Nanobody substitutions against a KTSC domain-containing protein

The target was a KTSC domain-containing protein from the Rhizobium/Agrobacterium group, possibly a single domain of it, with this sequence: MTVKGEPRFDIRKDSGATWEIFDTTTGRTVFIAGKPYFDLPQDSADALADFMNSVGMVPDTDTLH

The starting binder was a nanobody (VHH): QVQLVESGGGLVQPGGSLRLSCAASGFTISEFHMTWVRQAPGKGPEWIAVIFANGSTQRTDSTKGRFTISRDNAKNTLYLQMTSLKPEDTALYYCAKGKNLISRRSSAYRGPGTQVTVSS

The two are predicted to dock like this:
């Protein structure tokens, strides 16, 4: 299902000069296959988020413990 | 209508080289930041390199300088030159158009990609 106005993945500036990809439904940094997506150049984060949205990726569930 | 079509992938021996091409239509590539992304099966996607509208570039450290992004504005085509290829570089490679903060629905990021397979 495609949501026109609210993509699942979006980017935000982290505490440095870099960007991270976050899950818009949880507000948390995206992990896929155990890899976090932070510390990215802005345009790279933007391109990755667009790619993730276009292929309909599902981020890792944040597991307790 | 924005369209990106990747080509130039294939099967190559370790240590080999390939040049990937990304033909763009519906927009002028020199007006946008352009990026290469790859995804191996069962892995998350990884950005490779970006060429900014002004022509400067950045690339991921993980490829140790083996991959170089470039473009030919007259042909509206983006390139990724890959050298010293390793089995770990096996992936489906996509090019991507940068966007302003408003355009989040580009279908060009969903093109077929071009498969690179590095195996002895």

The site centred on the target's helical residues from D43 to V55, a mix of acidic and hydrophobic side chains bordered by strands and loops. Numbering ran sequentially along each chain, without an antibody scheme. All structures and outcomes were computed predictions, not measurements. Each mutant was built from and compared with the reference, the best design up to that point.

With Q58S in CDR2 and L101R in CDR3, predicted binding improved. The starting nanobody had no reliable placement on the target, and in the mutant neither new residue made a consistent contact. The contacts did not explain the gain, and neither substitution could be credited alone. Both entered the reference.

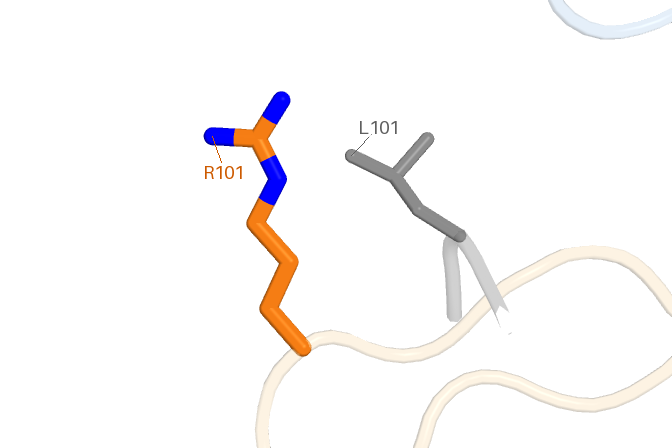
L101R, with the old side chain gray and the new orange; target residues, blue in other close-ups, were too distant to draw. Dashes in these pictures mark polar contacts in a single prediction; a bond that most other predictions lack is treated as absent in the text.

F52L in CDR2 lowered predicted affinity. F52 had rested against target D43, and with leucine the complex became uncertain. The aromatic ring may have offered support that leucine could not. F52 stayed.

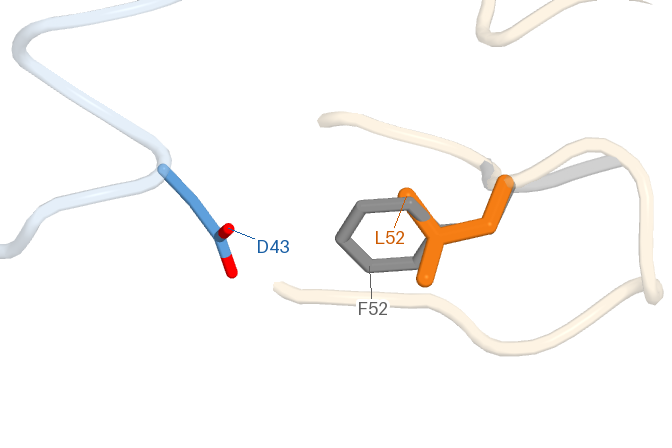
F52L overlaid on the reference pose, with target D43.

Given T35L in CDR1, the mutant was expected to fall short of the reference. T35 had sat against target A47, whereas the mutant could not be placed reliably. Leucine was perhaps too bulky or too nonpolar for this spot, and threonine was kept.

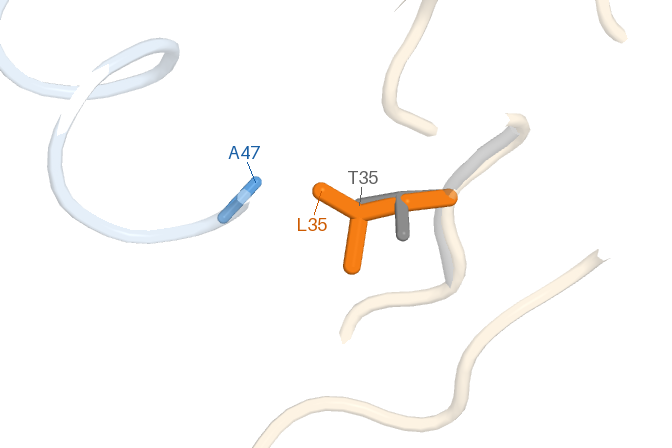
T35L overlaid on the reference pose, with target A47.

With A108T in CDR3, modelled binding weakened. A108 had lain against target D50, and threonine left the binding arrangement unresolved, suggesting little room for a branched side chain. The reference was unchanged.

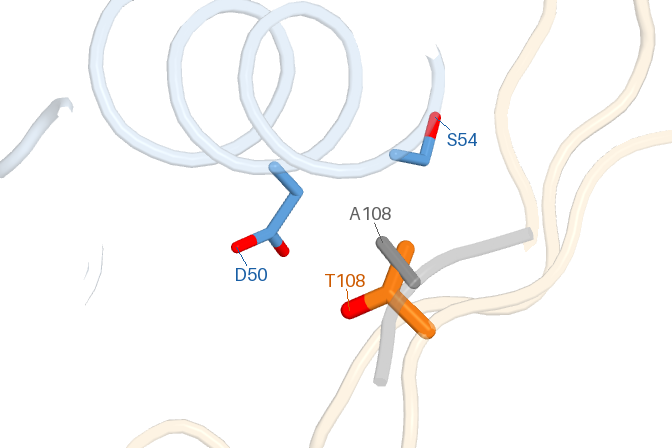
A108T beside target D50 and S54.

S106G in CDR3 raised predicted affinity and was carried forward. Neither serine nor glycine consistently touched the target, so the contacts gave no reason. Glycine may have let the loop bend more favorably.

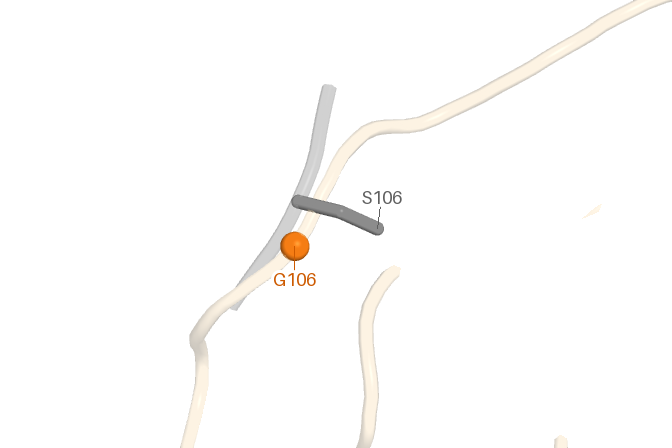
S106G, with no target residue near enough to draw.

Given A108G, the mutant was expected to bind less well than the reference. Alanine's packing against target D50 gave way to glancing contact with D50 and S54. Binder K99 came to rest against D50, but a salt bridge that binder R101 had by then formed with target D43 was lost. With both a larger and a smaller residue disfavored, alanine's methyl group seemed to fit the space, and it stayed.

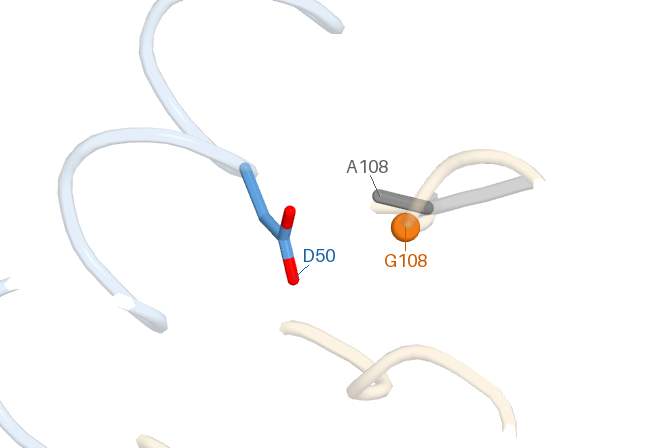
A108G beside target D50.

With K99F in CDR3, predicted binding weakened sharply. K99 had only grazed target D50, yet the mutant had no dependable pose. A bulky nonpolar ring was probably a poor neighbor for that carboxylate. The substitution was dropped.

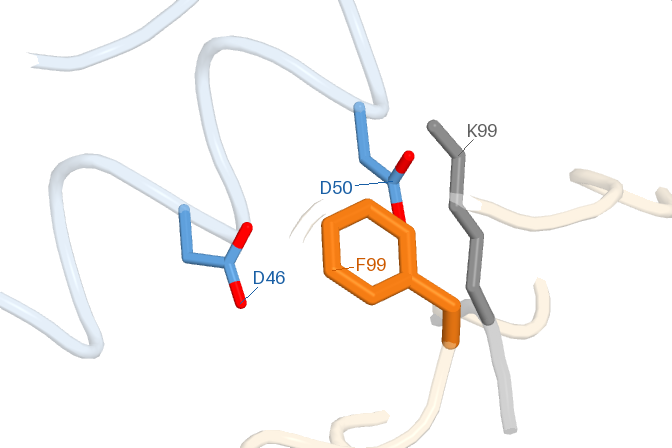
K99F beside target D46 and D50.

H33K in CDR1 raised computed affinity. Histidine had only brushed target D46 and D50, while lysine formed salt bridges with D43 and D46. Its longer reach and reliable positive charge likely suited this acidic patch. Binder R110 also gained packing and a hydrogen bond with target S54. The mutant became the reference.

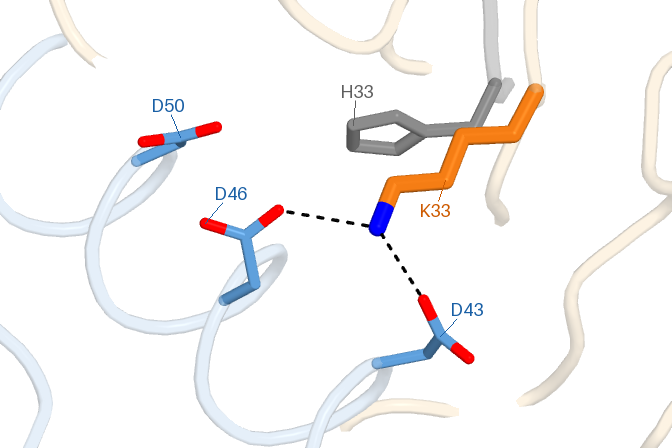
H33K beside target D43, D46 and D50.

Given T35S, the mutant was expected to roughly equal the reference. Serine, one methyl group smaller, kept only faint contact with target A47. Binder W47 gained packing against target D43 and A47, as did binder V50 against D43. In exchange, the salt bridges from binder K33 to target D43 and binder K99 to target D50 disappeared, along with binder R110's hydrogen bond to target S54. These shifts may have cancelled out. T35 stayed.

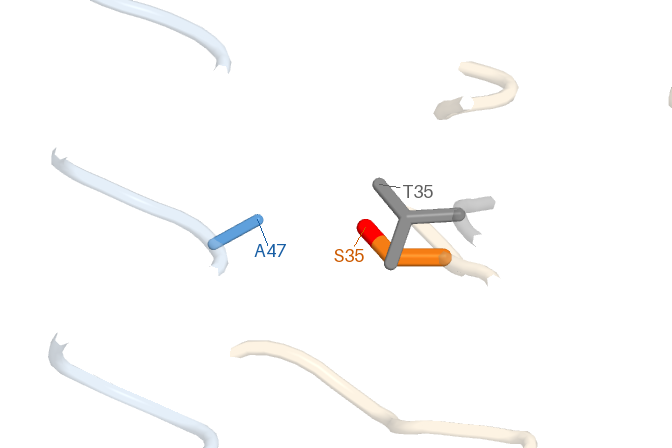
T35S beside target A47.

With K33L, modelled binding weakened greatly. Leucine could not replace the salt bridges to target D43 and D46, and the nanobody lost its well-defined placement. This supported a need for positive charge here, and K33 was retained.

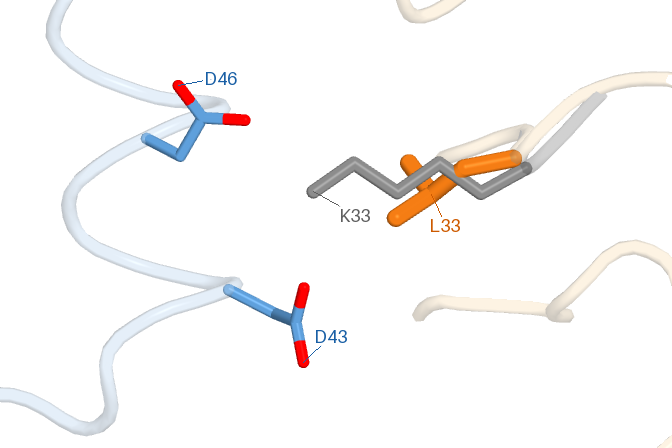
K33L overlaid on the reference pose, with target D43 and D46.

T35V lowered predicted affinity and was discarded. Valine lay against target A47 just as threonine had, so the contacts did not account for the drop. Because serine was tolerated while valine and leucine were disfavored, the hydroxyl group appeared to matter beyond size alone.

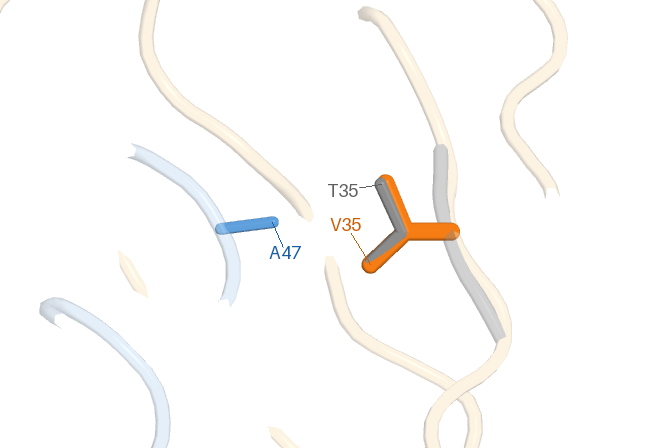
T35V beside target A47.

Given K99S, the mutant was expected to surpass the reference. Lysine had by now been packing against target D50 and forming a salt bridge with it; serine instead hydrogen-bonded to D50 through both backbone and side chain. In the binder framework, V37 gained packing against target L48, and W47 against target D43 and A47. Binder K33 lost its bridge to D43, and binder R110 its hydrogen bond to target S54. The short polar residue may have let the helix settle closer, outweighing those losses. K99S was carried forward.

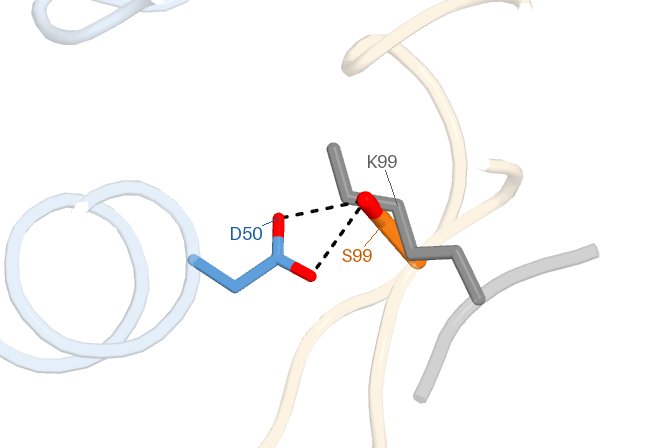
K99S beside target D50.

With F52Y, predicted binding held about steady. F52 now only skimmed target D43, whereas tyrosine lay against it and added a hydrogen bond. The cost of stripping water from those polar groups may have offset the bond. The reference kept F52.

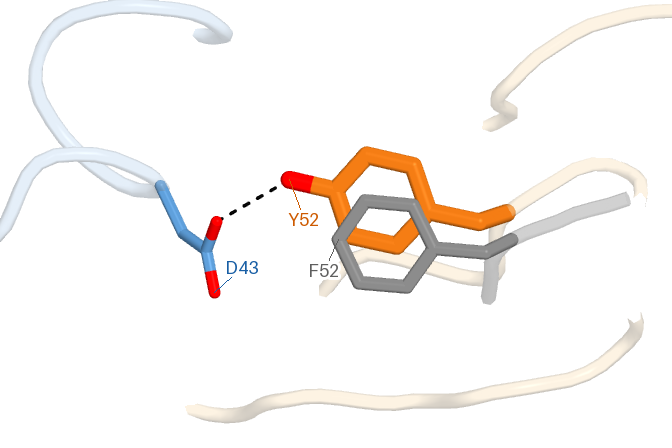
F52Y beside target D43.

I102R in CDR3 left computed affinity essentially unchanged and was not adopted. Neither side chain made lasting contact with the target, which suggested that extra positive charge did little without a partner.

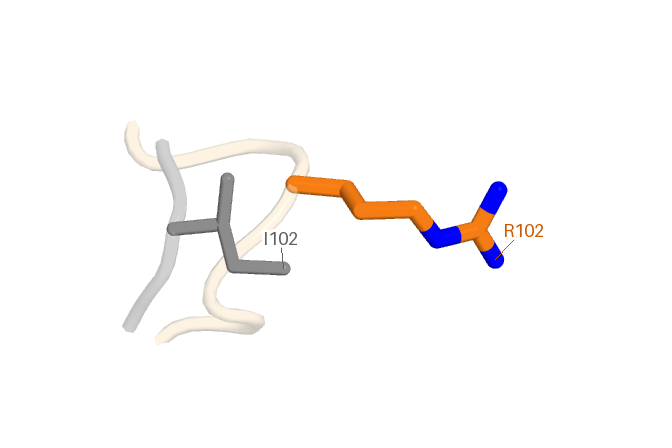
I102R with the old binder overlaid on the new pose, and no target residue near enough to draw.

Given F52Y together with R104G in CDR3, the mutant was expected to roughly match the reference. Y52 again packed against target D43 and hydrogen-bonded to it, while glycine gave up R104's salt bridges to target D10, D46 and D50. This pair alone could not distinguish opposing effects from negligible ones. Neither substitution was kept.

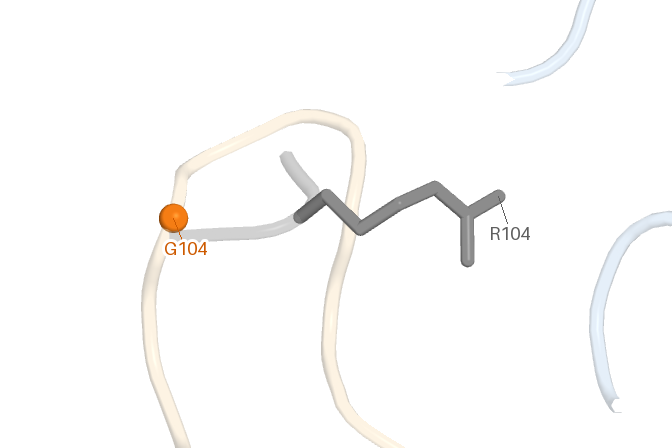
R104G with the old binder overlaid on the double mutant's pose, and no target residue near enough to draw.

With F32Y in CDR1 and F52Y, modelled binding stayed about level. Binder position 32 had no persistent target contact with either ring, and Y52 once more hydrogen-bonded to target D43 without evident benefit. The reference stood.

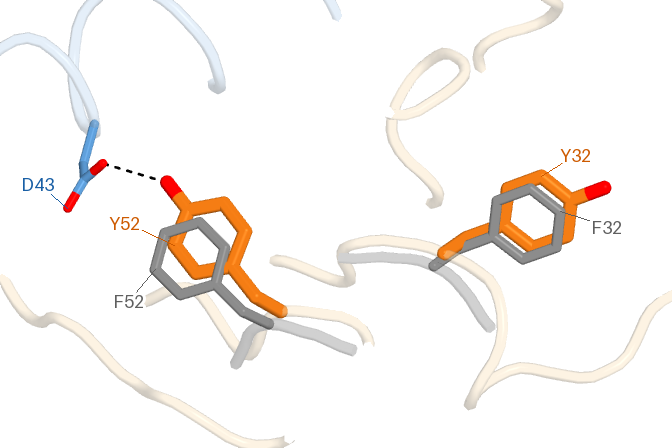
F52Y and F32Y, shown with target D43.

R104G alone left predicted affinity about the same. The salt bridges to target D10, D46 and D50 vanished, and glycine made no replacement contact. Those bridges apparently contributed little overall, perhaps because ordering and desolvating arginine cost as much as they returned. R104 remained.

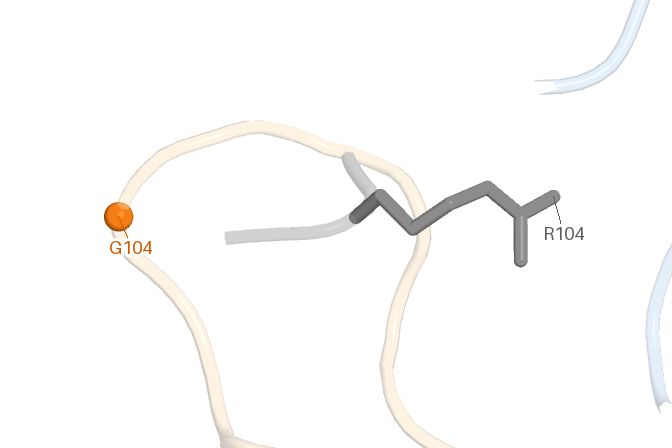
R104G with the old binder overlaid on the single mutant's pose, and no target residue near enough to draw.

The best design carried H33K, Q58S, K99S, L101R and S106G. It had a confidently modelled interface and was predicted to bind far better than the start. Its sequence was: QVQLVESGGGLVQPGGSLRLSCAASGFTISEFKMTWVRQAPGKGPEWIAVIFANGSTSRTDSTKGRFTISRDNAKNTLYLQMTSLKPEDTALYYCAKGSNRISRRGSAYRGPGTQVTVSS

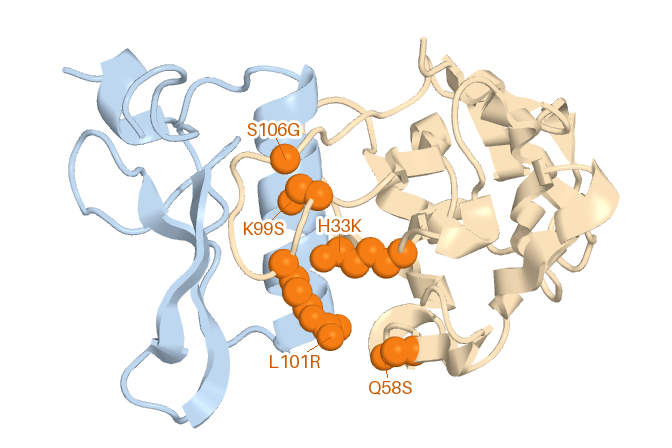
The final complex, with the target pale blue, the binder pale orange and the side chains changed from the start as orange spheres.

Overall, the predictions favored a binder that met the target's helical aspartates with well-placed polar groups: lysine at position 33 for target D46, and a small hydrogen-bonding serine at 99 for target D50. They also favored a small hydroxyl-bearing residue at 35 against target A47, alanine at 108 against D50, an aromatic ring at 52 near target D43, and glycine at 106. Binder S58 hydrogen-bonded to D43 in the final model, though its contribution was never isolated.

The framework supplied much of the modelled hydrophobic contact, at positions that were never varied. Binder V37, P45, Y94 and R110 gathered around target F51, with P45 also reaching target I32, Y37, L48 and M57, while binder W47 lay along target D43, S44, A47 and L48.

The predictions argued most strongly against leucine at binder position 33 and phenylalanine at 99, both nonpolar groups beside aspartates. They also disfavored aliphatic replacements at 35 and 52, and either enlarging or shrinking A108. Extra contacts alone were a poor guide, since neither Y52's hydrogen bond nor R104's salt bridges appreciably changed predicted binding.